Reshaping a minibinder against a MarR family regulator

The starting design was a 75-residue helical minibinder, modelled against a DNA-binding MarR family transcriptional regulator from Actinomycetes. Its first helix lay along an arginine-rich target helix, while its second helix and the following loop met neighbouring strands and loops. All structures and binding effects here are computed estimates that only experiments could confirm.

Target sequence: MRFKVKGLGVDSVENELEMWLAQMDPVDAEVEAARQRIGRLARQFNRVLERAANENGLSLADWEALSVIERAGGPCRPSLLMDQLGLTSGTVSVRIARLTEAGLVEPVTGADGRSRPVRLTTAGRRRWRRATATRTAIEAELFGALAPAQLTRLNPLLAKLLASFEGEFGVAPRHDRTG

Starting design: MSRRETLERKIARQAILELEDEMYEIIDEYARKNPEIEDKMNYRDPEFRMAVIKENPRLLELIEERDYLKRKYFQ

On the binder's first helix, Glu20, Asp21, Glu25 and Asp28 formed salt bridges with the target's Arg125, Arg126, Arg129 and Arg130. Binder Glu38 paired with target Arg119, and binder residues 42 to 44 followed the target backbone from Glu70 to Gly73. Every substitution below was made in the binder, on the best sequence so far, called the working design.

The first candidate changed Glu5 to Asp and Asp21 to Tyr, and came out far behind in the prediction. It had no reliable pose. Asp21 had paired with target Arg126, Arg129 and Arg130, so removing its charge was a plausible cause, although shortening Glu5, beside target Ala140, may have contributed.

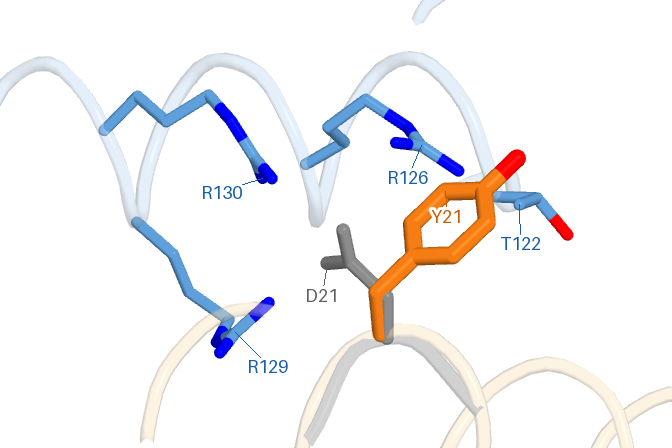
Asp21 to Tyr, overlaid on the earlier pose near target Arg126, Arg129 and Arg130, with the old side chain gray, the new one orange and target residues blue. These views use one predicted model apiece and draw its polar contacts as dashes; the text goes by what most predictions agree on, which may be fewer bonds.

Combining Leu17 to Trp, Glu38 to Tyr, Met41 to Leu and Asn42 to His was predicted to be deleterious. The model could not place this binder with confidence. Leu17 had nestled against target Arg129, Arg130 and Ala133, where tryptophan may have been too bulky, but no single substitution could be blamed.

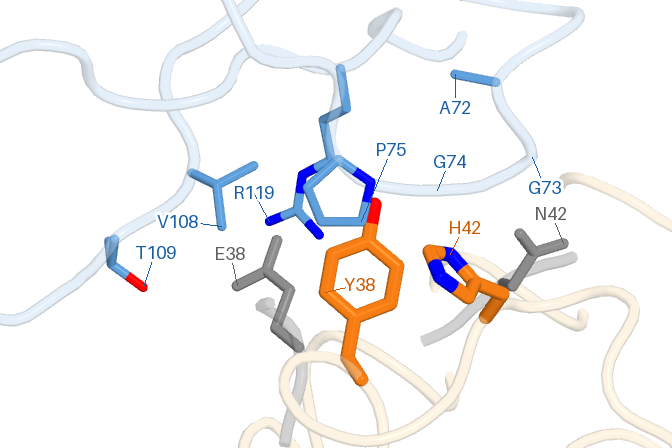
Glu38 to Tyr and Asn42 to His near target Gly73, Val108 and Arg119.

Asp39 to Glu with Arg44 to His was predicted to be neutral. Either acid at position 39 only grazed the target, and His44 preserved the hydrogen bonds to the backbone of target Glu70 and Arg71. The starting sequence remained the working design.

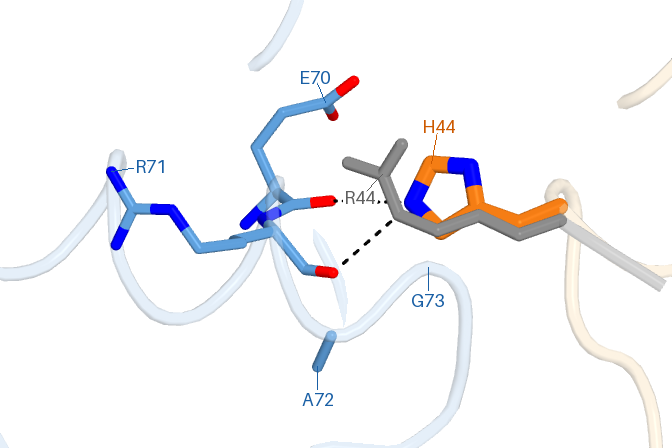
Arg44 to His beside target Glu70, Arg71 and Gly73.

For Glu5 to Gln, Tyr24 to Phe, Glu25 to Asp and Asn42 to Phe, the predicted effect was strongly negative. No dependable pose emerged. Phenylalanine lacks the amide side chain of Asn42, which had hydrogen-bonded to the backbone of target Ala72, and the changes facing target Arg125 and Arg126 could also have mattered.

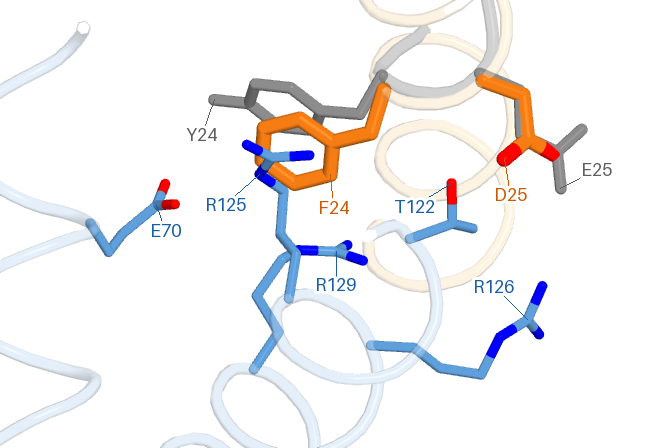
Tyr24 to Phe and Glu25 to Asp, overlaid on the earlier pose near target Arg125 and Arg126.

A candidate with Glu38 to Trp, Tyr43 to Arg and Arg44 to His came out level in the prediction and was not kept. Trp38 leaned on target Arg119 but gave up the salt bridge and the hydrogen bonds to Thr109. Arg43 paired with target Glu70 while approaching the like-charged Arg125, so gains and losses may have cancelled.

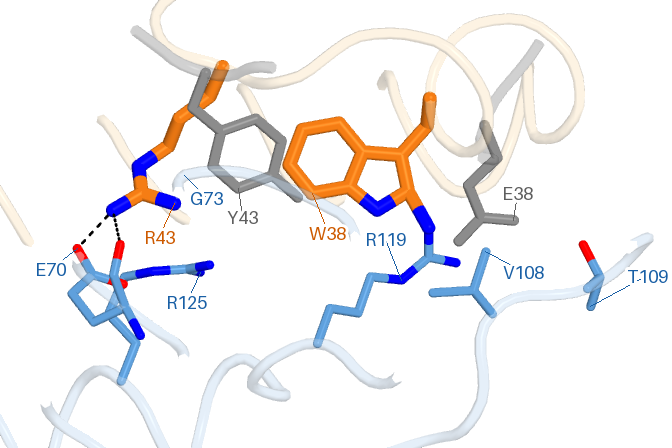
Glu38 to Trp and Tyr43 to Arg among target Glu70, Arg119 and Arg125.

Thr6 to Lys, Ala31 to Tyr, Glu38 to Tyr and Asp39 to Leu together came out ahead in the prediction and gave a new working design. Lys6 reached target Glu141 in a salt bridge, Leu39 rested on Ala111, and Tyr31 brushed Gly73 and Arg119. Tyr38 lay against target Gly74, Pro75, Val108 and Arg119 and hydrogen-bonded to the Gly74 backbone. This largely nonpolar patch plausibly suited a ring and a leucine better than acids, though the credit belonged to the set. Tyr38 had also appeared in a losing candidate, so its companions evidently mattered.

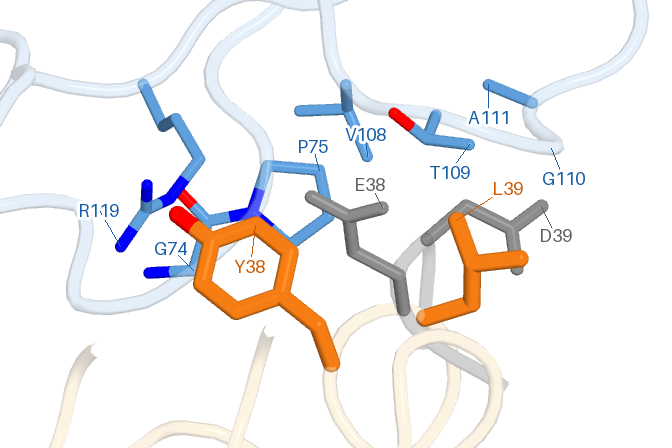
Glu38 to Tyr and Asp39 to Leu near target Gly74, Pro75, Val108 and Ala111.

Adding Gln14 to Glu, Arg32 to His and Arg44 to His was predicted to be beneficial, and all three were carried forward. The new side chains hardly touched the target, and a salt bridge from Arg44 to target Glu70 disappeared, but binder Tyr31 gained a hydrogen bond to Thr109. A more negative binder may have suited this arginine-rich surface; the direct contacts explained little.

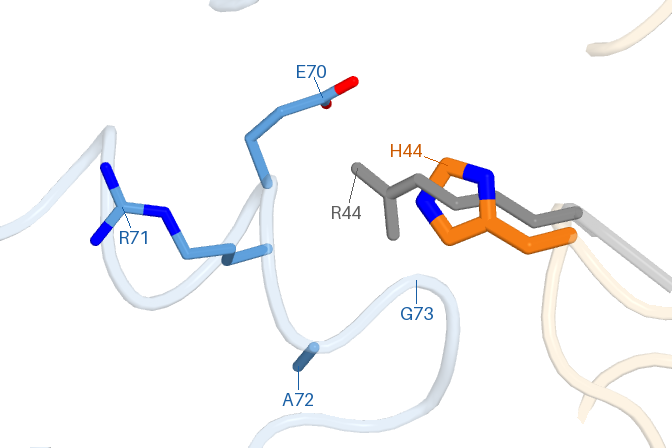
Arg44 to His next to target Glu70, Arg71 and Ala72.

The prediction put Asp28 to Glu, Tyr38 to Asp, Met41 to Val and Tyr43 to Trp far behind the working design. The binder's placement became uncertain. Asp28 had linked target Arg119, Thr122 and Arg125, an arrangement that a longer acid might disturb, and aspartate at 38 could not replace the ring's broad packing.

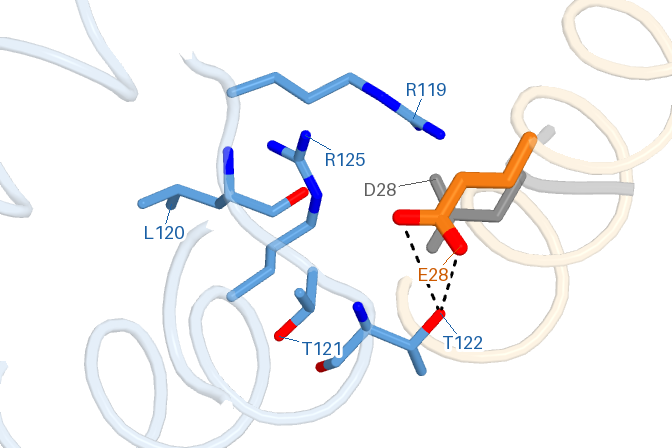
Asp28 to Glu near target Arg119, Thr122 and Arg125.

With Leu7 to Ala, Tyr31 to Ala, Ile37 to Ala and Tyr43 to Arg, the predicted effect was negative. Ala31 lost the hydrogen bonds to target Thr109, and binder Tyr38 lost its bond to Gly74. Arg43 again paired with target Glu70 close to Arg125. Positions 7 and 37 made no lasting target contact, so any effect there was probably indirect.

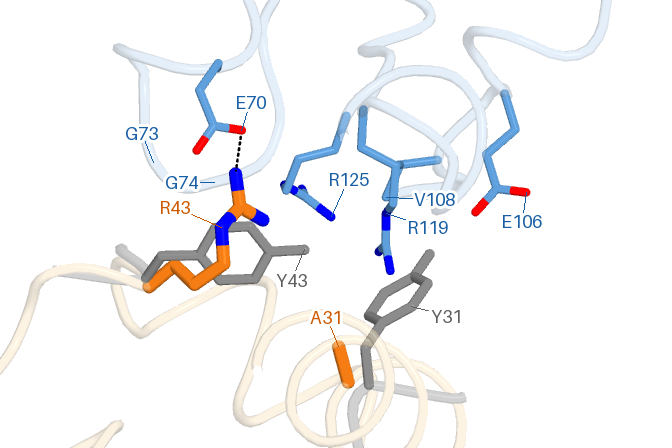
Tyr43 to Arg and Tyr31 to Ala near target Glu70, Arg119 and Arg125.

Leu17 to Val, Tyr24 to Asn and Tyr38 to Glu were jointly predicted to be strongly deleterious. The model found no convincing arrangement. Each substitution shrank a packing side chain, probably stripping cover from target Arg125, Arg129 and the patch around Pro75. Arginine has a long hydrocarbon stem, so it offers packing surface as well as charge.

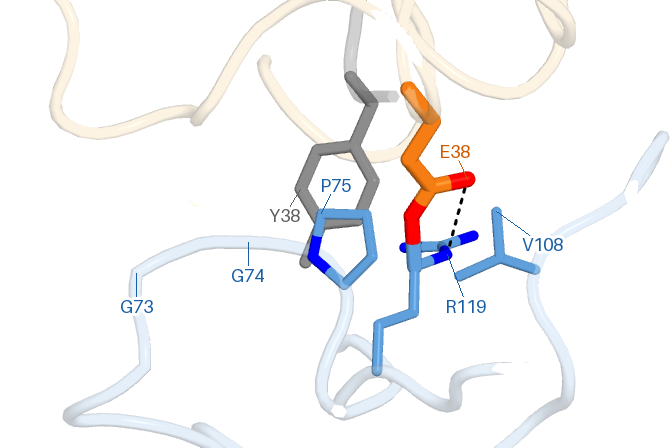
Tyr38 to Glu near target Gly74, Pro75, Val108 and Arg119.

Another candidate carried Lys6 to Thr, Tyr31 to Ala and Leu39 to Glu, and fell behind in the prediction. The salt bridge to target Glu141, the hydrogen bonds to Thr109 and the packing on Gly110 and Ala111 all vanished. Tyr38 again lost its bond to target Gly74, suggesting that Tyr31 helped position it.

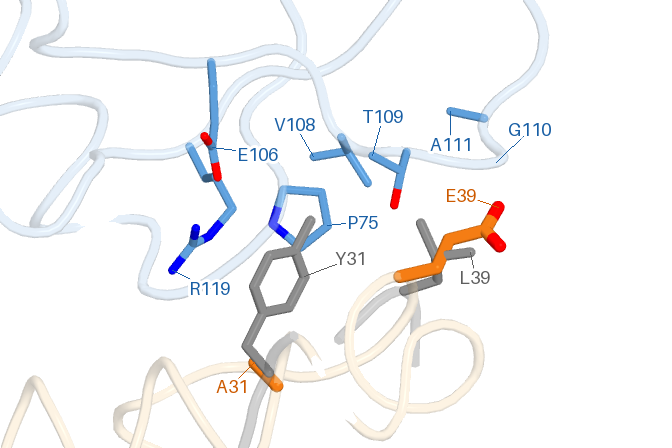
Leu39 to Glu and Tyr31 to Ala near target Val108, Thr109 and Ala111.

The predicted effect of Glu25 to Asp, Tyr31 to Arg and Tyr38 to Phe was sharply negative. No trustworthy pose was available. Phe38 lacked the hydroxyl that could bond to target Gly74, and Arg31 would have put positive charge near target Arg119; either might have hurt.

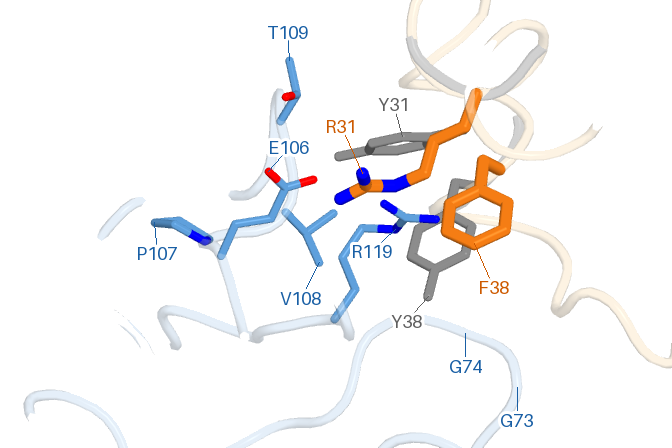
Tyr38 to Phe and Tyr31 to Arg, overlaid on the earlier pose near target Gly74, Thr109 and Arg119.

Pairing Glu25 to Asp with Asn42 to His was predicted to be deleterious. Yet Asp25 gained a salt bridge to target Arg126, and His42 merely moved a backbone hydrogen bond from target Ala72 to Gly73. These contacts did not account for the loss, although aspartate's weaker preference for helices might have played a part.

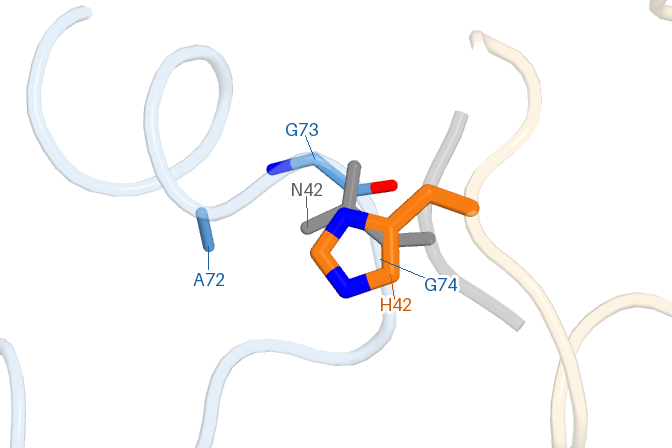
Asn42 to His beside target Ala72, Gly73 and Gly74.

Tyr43 to Ile with Phe48 to Tyr came out ahead in the prediction and became the working design. Ile43 kept the backbone hydrogen bond and packing with target Gly73 but gave up hydrogen bonds to Arg119 and Arg125. Tyr48, on the third helix, made no stable target contact. The interface contacts left the gain unexplained.

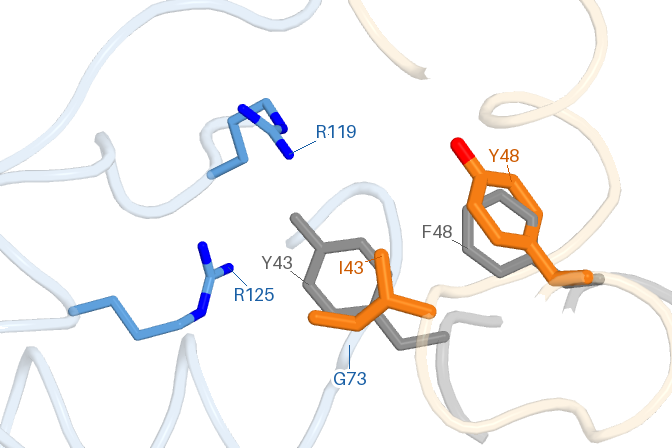
Tyr43 to Ile and Phe48 to Tyr, shown with target Gly73, Arg119 and Arg125.

Arg13 to Phe, Tyr31 to Phe and Leu39 to Phe came out far behind in the prediction. Phe13 added packing on target Ala133, and Phe39 on Pro75 and Val108. However, Phe31 no longer hydrogen-bonded to target Thr109, and the salt bridge from Lys6 to target Glu141 broke. The extra nonpolar contact apparently could not make up for these losses.

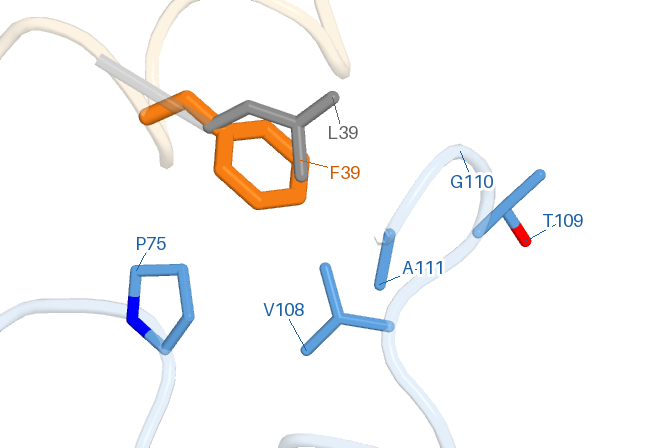
Leu39 to Phe near target Pro75, Val108 and Ala111.

The best design overall was therefore the one that introduced Ile43 and Tyr48, while retaining Lys6, Glu14, Tyr31, His32, Tyr38, Leu39 and His44. It came out far ahead of the start in the prediction, with a confidently modelled interface.

Final design: MSRREKLERKIAREAILELEDEMYEIIDEYYHKNPEIYLKMNIHDPEYRMAVIKENPRLLELIEERDYLKRKYFQ

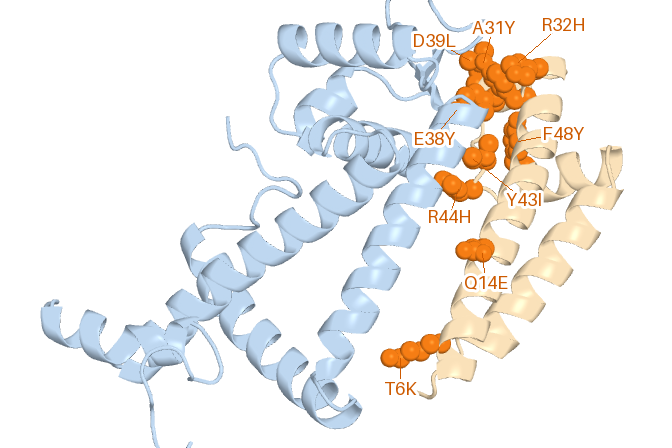
The final complex, with the target pale blue, the binder pale orange and side chains that differ from the start as orange spheres.

For this target, the predictions favored acids at binder positions 20, 21 and 28 facing the arginines, Leu17 and Tyr24 packing along the arginine stems, and Lys6 reaching target Glu141. They favored tyrosines at 31 and 38, able both to pack and to hydrogen-bond at target Thr109 and Gly74, with Leu39 over Ala111. In the binder loop, Asn42, Ile43 and His44 suited the target backbone from Glu70 to Gly73. The predictions argued against removing the charge at 21, resizing Leu17, replacing either of those tyrosines, shortening Glu25 or putting a ring at 42. Because substitutions were always tested in groups, these preferences remained inferences about individual positions.